Substitutions in a minibinder against the response regulator DrrA

The starting design was a 64-residue minibinder, two helices joined by a loop, lying against DrrA, a response regulator from Actinomycetota. All structures and binding outcomes described here were computed by a model, and none was measured.

Target sequence, possibly only part of the protein: MARLLIIEDEAELLHALEQLFVHDGHDVLTAIDGEQGLRRFREGRVDLVVVDILLPKLDGFAVCKAIRRGSDVPIIVTTALDDEGHQLQGFSLLADDYVTKPYSLSVMRERVRAVLRRCATRSDAAASHAIEPTTAGGPAGGAPIAASAAECGPGTAARGLLGFGDIIVDTEAHEVLLRGDVVALTRTEFDIIRLLAEHPRRVFTRDALARQVWGYADDCGNKAINIHVMNLRRKLGADSVDTVRGVGYRAGTRHG

Starting binder sequence: SISREEIREMAEETLEDQFEFRNYLYKRYGPGFSSRRREYSPEEREELLEILMEFFEDMYNEDQ

Modelled complex:
């Protein structure tokens, strides 16, 4: 059971989605525009957002950007744009999944279940190490840690820490450090970099990354992997992820 | 804590992102998406800013 927020301006589709997820045993909040969506999001804890990118007034793009400034809640974006996954990803609107209209209700149910299963697993891990807004994405000026990335060899791990290059992945704290500074990542970005760090010599195909991160792979999910890697490189440095042409991605083996 | 000026800056940045996205949609898909204008009247813009500022104030001043 989860609390879902569905933001959709087509009333018939919104009602159908509400009925679907209520039938599945979820608590469902609905909104017909971006203003109502943001209001509903603040009225209680939300476990997953489904949002149409094309909303009146505040559109789904602005809603996602606003939520992301203070929350890593899973977001599924729906859109009527025909070649839209690629285009939306080009604006760095990185949702956890993208679903193209028209879609069957069974497809949406399956996507929501996959995202919730992944987040429930992470929520269990995070509950033992509460996620706090301690140091926002800016450099906190924290003291250097003794186990800096410069000391870590390839594949070296110390109790919950995975290091490669200048990057340390703290799997217990759900944090990533670049040269000692915490870098804010989305849940999907964190899952990707952790998986690469757990297997530093393994080259993951886009299908393998998608299956490990979302529990499934399809063409939209595979293209989303490329965008998440692009954002990881922007946030953690160009050398943070290696591309193996024709095969996939692996943990970076070079220092930038 | 976060100042009201910082909250307004976040709201303005969010609306600028929406404007750029709508401009892309207009160029890519044409006026078929014209119900989402590229520009707002000053009154519409201020209304949207207030919505976003309220959201951010609640987000950063939430005690729970």
């Amino acid at each position: 059971m989860a609390r879902l927020l569905i933001i959709e301006d087509e009333a018939e589709l919104l009602h159908a989605l509400e009925q679907l997820f209520v039938h599945d045993g979820h608590d469902v909040l609905t909104a017909i525009d971006g203003e109502q969506g943001l209001r509903r999001f603040r009225e209680g804890r939300v476990d997953l957002v489904v949002v149409d990118i094309l909303l009146p007034k505040l559109d789904g793009f602005a809603v996602c950007k606003a939520i992301r400034r203070g929350s890593d809640v899973p977001i599924i974006v729906t859109t009527a744009l025909d070649d839209e996954g690629h285009q939306l990803q080009g604006f760095s609107l990185l949702a956890d999944d993208y679903v193209t209209k028209p879609y069957s209700l069974s497809v949406m149910r399956e996507r929501v279940r996959a995202v919730l299963r992944r987040c429930a697993t992470r929520s269990d891990a995070a509950a033992s190490h509460a996620i706090e807004p301690t140091t926002a994405g800016g450099p906190a000026g924290g003291a250097p840690i003794a186990a800096s990335a410069a000391e870590c060899g390839p594949g070296t791990a110390a109790r919950g820490l995975l290091g490669f290059g200048d990057i340390i992945v703290d799997t217990e704290a759900h944090e990533v450090l670049l040269r000692g500074d915490v870098v804010a990542l989305t849940r999907t970005e964190f899952d990707i970099i952790r998986l690469l760090a757990e297997h530093p010599r393994r080259v993951f195909t886009r299908d393998a990354l998608a299956r490990q991160v979302w529990g499934y792979a399809d063409d939209c999910g595979n293209k989303a992997i490329n965008i998440h890697v692009m954002n990881l490189r922007r946030k953690l440095g160009a050398d943070s992820v290696d591309t193996v042409r024709g095969v996939g991605y692996r943990a970076g083996t070079r220092h930038g | 804590s976060i100042s009201r000026e910082e909250i307004r800056e976040m709201a303005e940045e969010t609306l600028e992102d929406q404007f750029e996205f709508r401009n892309y949609l207009y160029k890519r898909y044409g006026p078929g998406f014209s119900s989402r204008r590229r520009e707002y009247s000053p009154e519409e813009r201020e209304e949207l800013l207030e919505i976003l500022m309220e959201f951010f104030e609640d987000m950063y001043n939430e005690d729970q």

On the binder's first helix, F21 rested among target residues I53, F61, L88 and F91, while E13 and R22 formed salt bridges with target R69 and D59, respectively. On the second helix, F55 sat against target L38, F41, R42, A66 and I67. The connecting loop reached target L54, L55 and L81. Each mutant was made from, and compared with, the best design up to that point, called the baseline.

1. Within the binder, Q18→N greatly decreased predicted affinity. On the first helix, Q18 had hydrogen-bonded to the backbone of target K57 and D59 and lain against D59 and A62. Asparagine keeps the amide but is one methylene shorter, so it may have lacked the reach. The mutant could not be placed reliably on the target, and Q18 stayed.

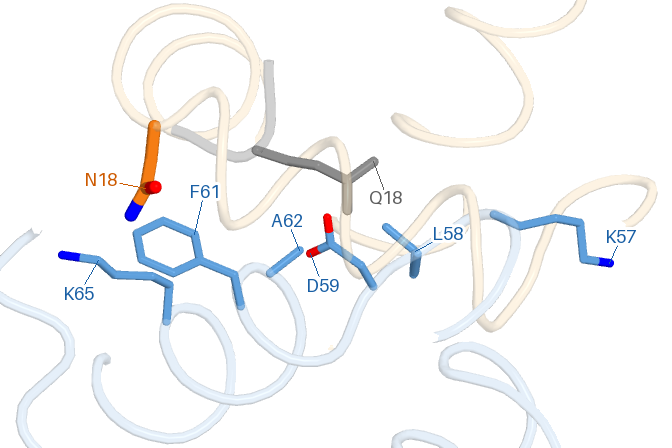
Q18→N overlaid on the earlier pose near target K57, D59 and A62, with the old side chain gray, the new one orange and target residues blue. Only one of the repeated predictions is pictured each time, with dashes for its possible hydrogen bonds; only those that persist from model to model count as bonds in the text.

2. The binder bearing D17→E outperformed the baseline in predicted binding. D17, on the first helix, had rested against target F61, whereas E17 lay along target K65 and formed a salt bridge with it. The extra methylene probably helped the carboxylate reach this basic patch. The mutant became the baseline.

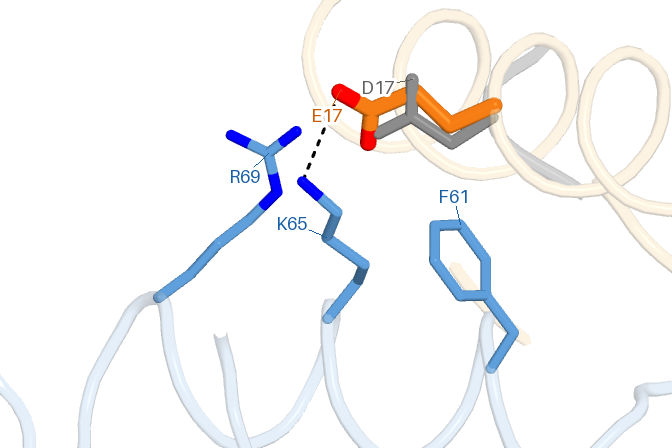
D17→E beside target F61, K65 and R69.

3. Next came L48→N, which tended to leave modelled binding alone. This second-helix leucine had touched target K57 and L58, and asparagine kept only L58. Elsewhere, binder Q18 shifted its hydrogen bonding at target D59, and binder F33 left target L54. Position 48 apparently did not need a hydrophobic side chain, but the substitution brought no gain and was not kept.

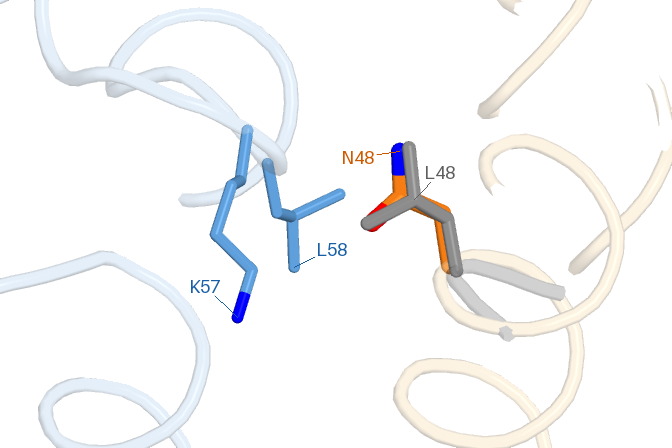
L48→N beside target K57 and L58.

4. Versus the baseline, the loop mutant carrying F33→L and R36→Y was predicted to bind about equally well. F33 had covered target L54 and L81, while L33 only grazed L81. R36 had no stable contact in this baseline, but Y36 met target L54 and hydrogen-bonded to D59. Contacts from the helices to target L88, Q87 and R42 were also lost. Gains and losses may have cancelled, and the baseline stood.

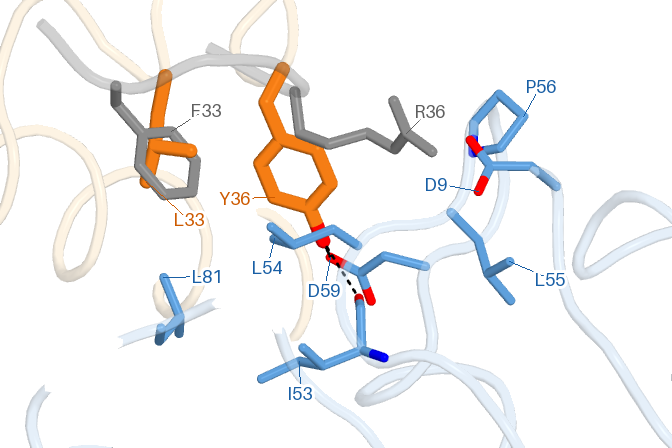
F33→L and R36→Y with target L54, D59 and L81.

5. Once R36→I and L52→R were introduced, the predicted interaction weakened sharply, and no dependable bound arrangement emerged. L52, on the second helix, had lain against target L58, whereas R36 had no steady partner. Placing a charge at a leucine-to-leucine contact seemed the likelier cause, although neither substitution was tested alone. Both were discarded.

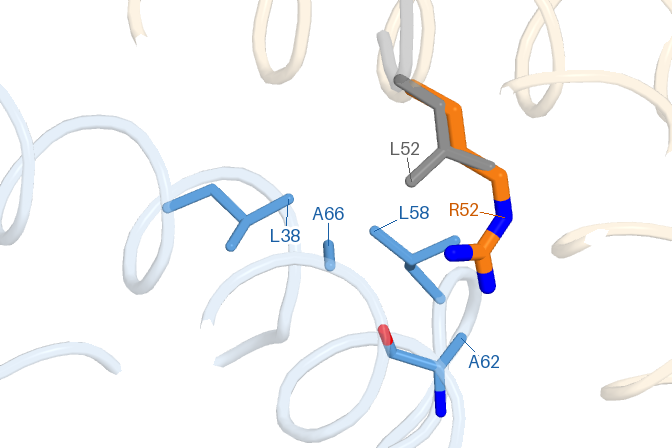
L52→R overlaid on the earlier pose near target L38, L58, A62 and A66.

6. Q18→T and F55→V, applied together, yielded a far looser binder in the prediction, with no trustworthy pose. Threonine probably could not span the gap that Q18 had crossed to the target backbone. Valine offered much less surface than F55 had laid against target L38, F41 and their neighbors. Both new residues are also β-branched, which helices tend to disfavor. Either could have been responsible, and neither was kept.

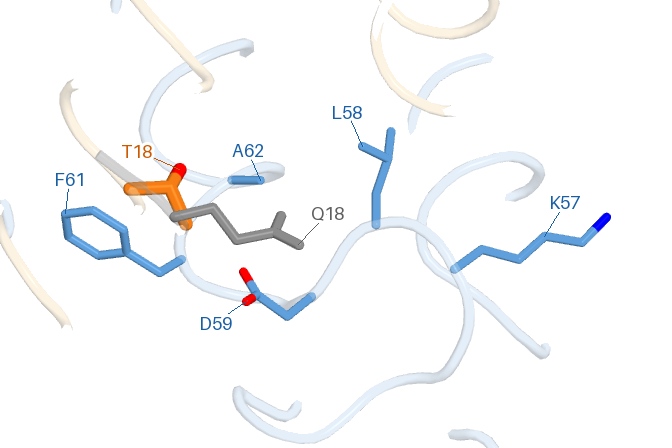
Q18→T near target K57, D59 and A62.

7. Within the binder, T14→V and Y60→F together increased computed affinity. On the first helix, V14 gave up threonine's hydrogen bond to target R69, kept A62 and gained K65. On the second, F60 rested against target R69 and G70, where tyrosine had hydrogen-bonded to the R69 backbone. Lysine and arginine have hydrocarbon stems, which may explain why nonpolar groups suited this basic patch. The pair entered the baseline, with their separate contributions unknown.

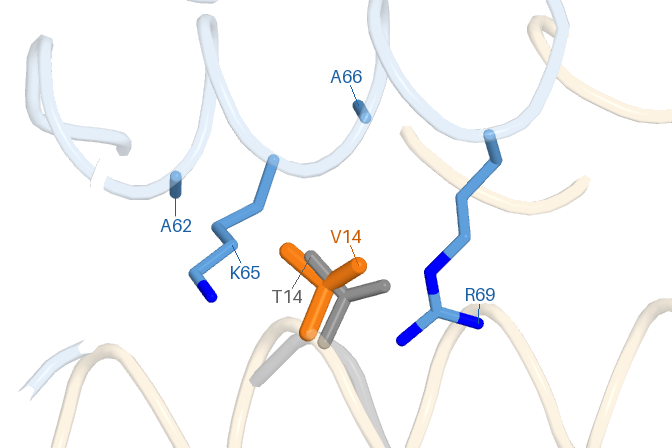
T14→V among target A62, K65, A66 and R69.

8. The binder bearing E17→D and F60→Y underperformed the baseline in modelled binding. Both restored starting residues. E17 had paired with target R69 in this baseline, while D17 paired with K65, so simply having a salt bridge did not distinguish them. Y60 exchanged packing against target R69 and G70 for its former backbone hydrogen bond. Shorter reach, lost packing or both may have mattered, and E17 and F60 remained.

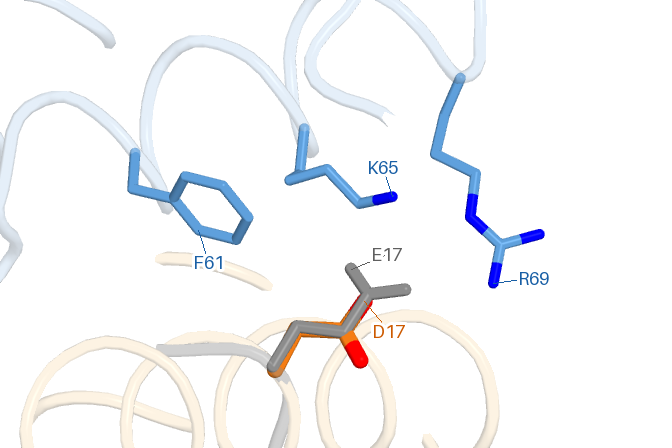
E17→D beside target F61, K65 and R69.

9. Next came F21→A with I51→L, which greatly worsened predicted binding. A21 still touched target F61 and F91 but lost I53 and L88, and binder Y24 slipped off target Q87. On the second helix, L51 kept target E35 and added L58. Removing the ring from a hydrophobic pocket was the more plausible cause, though it was not isolated. The baseline was unchanged.

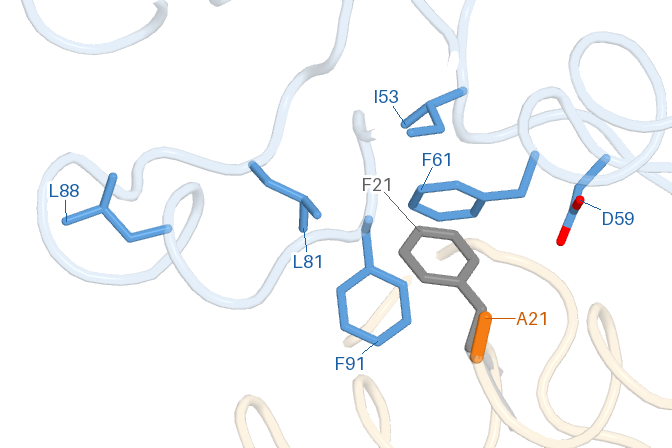
F21→A among target I53, F61, L88 and F91.

10. Versus the baseline, the mutant with R38→F and E47→H was expected to bind about as well. Loop position 38 made no lasting target contact with either side chain. On the second helix, E47 had sat near the like-charged target E35, which H47 merely brushed. Any repulsion relieved there was apparently minor, and neither substitution was retained.

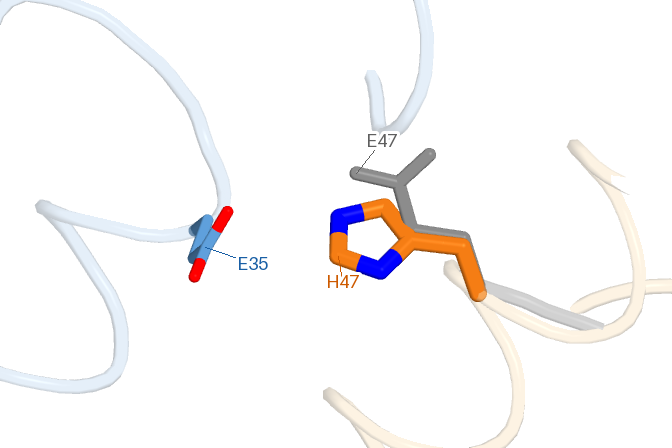
E47→H near target E35, with the earlier binder overlaid on the new pose.

11. Once Y29→H and F55→V were introduced, the computed interaction weakened greatly. On the first helix, Y29 had touched target L81 and hydrogen-bonded to D82, while H29 met E84 instead. V55 retained only target L38 from the broad patch under F55. A new salt bridge from binder E54 to target R39 did not compensate. Both mutants containing V55 had now fared badly, suggesting a need for bulk there, although each carried another substitution. The pair was dropped.

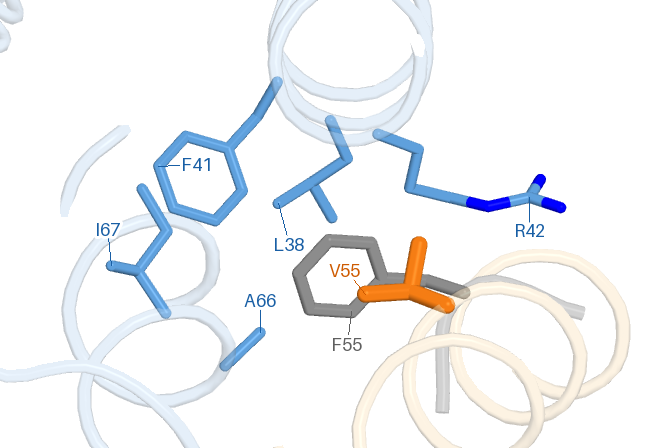
F55→V among target L38, F41, R42, A66 and I67.

12. Q18→M and F21→Y, applied together, yielded a binder predicted to be tighter. M18 lost glutamine's hydrogen bonds but still lay against target D59 and A62. Given the results with the shorter asparagine and threonine, length may have mattered more there than polarity. Y21 lost target I53, kept F61, L88 and F91, reached Q87 and hydrogen-bonded to E84. Its hydroxyl seemed to suit the pocket's polar rim. Both substitutions joined the baseline, and neither could be credited alone.

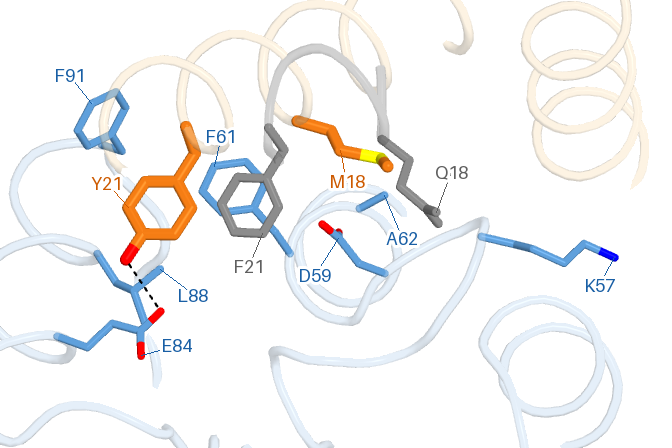
Q18→M and F21→Y with target D59, F61, A62, E84, L88 and F91.

13. Within the binder, V14→K and E20→Q greatly decreased expected affinity and left its placement uncertain. V14 had nestled against target A62 and K65, while E20, on the same helix, had only skimmed F91. A lysine at position 14 probably crowded the site and brought positive charge near target K65 and R69, though an effect of Q20 could not be excluded. Neither was carried forward.

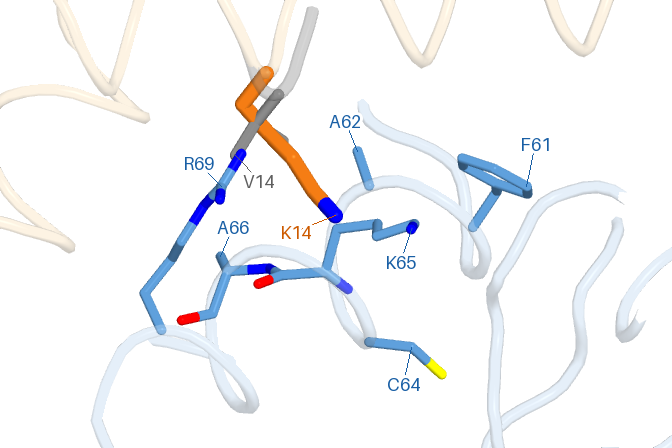
V14→K overlaid on the earlier pose near target A62, K65 and R69.

14. The binder bearing E13→V and Y40→E performed much like the baseline in the prediction. V13 lost the salt bridge to target R69, and E40, in the loop, lost tyrosine's hydrogen bond to the target K57 backbone. Binder R22 picked up a bond to that backbone, perhaps compensating. Both original contacts appeared dispensable, but the baseline was kept.

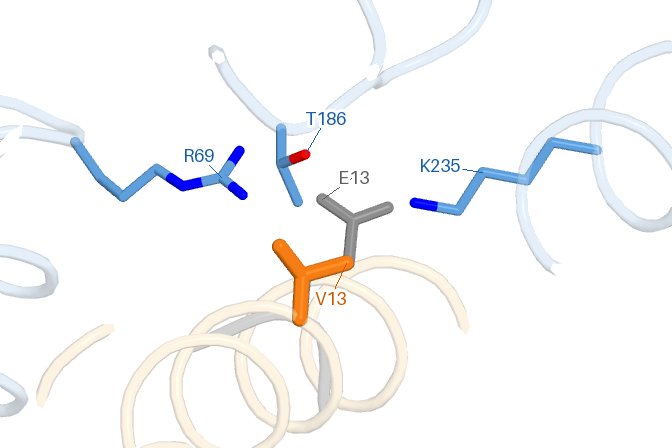
E13→V with target R69, T186 and K235, with the earlier binder overlaid on the new pose.

15. Next came E17→M with I51→M, which worsened modelled binding. M17 still touched target F61 and K65 but could not form glutamate's salt bridge with K65. M51 kept target E35 and added L58, as leucine had. The lost charge pair was a plausible cause, but both mutants that replaced I51 had lost ground, so that position may also have contributed. Both substitutions were set aside.

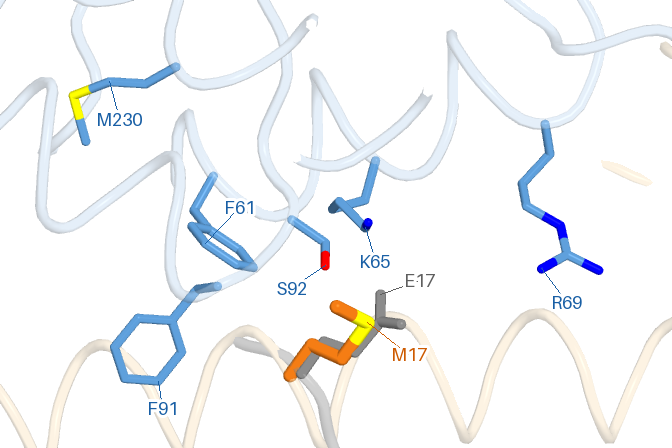
E17→M near target F61, K65, R69 and F91.

The best design was mutant 12, which carried T14→V, D17→E, Q18→M, F21→Y and Y60→F. It was predicted to bind far better than the starting design, and its interface was modelled with confidence.

Final binder sequence: SISREEIREMAEEVLEEMFEYRNYLYKRYGPGFSSRRREYSPEEREELLEILMEFFEDMFNEDQ

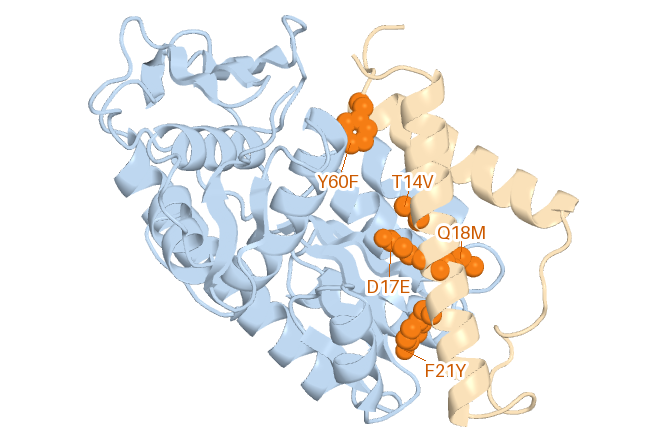
The final complex, with the target pale blue, the binder pale orange and side chains that differ from the start as orange spheres.

The predictions favored a binder with an aromatic anchor on each helix: tyrosine at 21, between target F61, L88 and F91 and within reach of E84, and phenylalanine at 55, over the patch around target L38 and F41. They also favored a long, uncharged side chain at binder position 18. Around target K65 and R69, the preferred combination was a small nonpolar residue at 14, glutamate at 17 and phenylalanine at 60. Binder positions 13, 33, 38, 40, 47 and 48 tolerated the substitutions tried.

The predictions argued against shortening binder residue 18, shrinking either anchor, removing the negative charge at 17, or placing a positive charge at 14 or in place of the leucine at 52. Most of these preferences were inferred from paired substitutions, with only those at 17 and 18 also supported by single ones.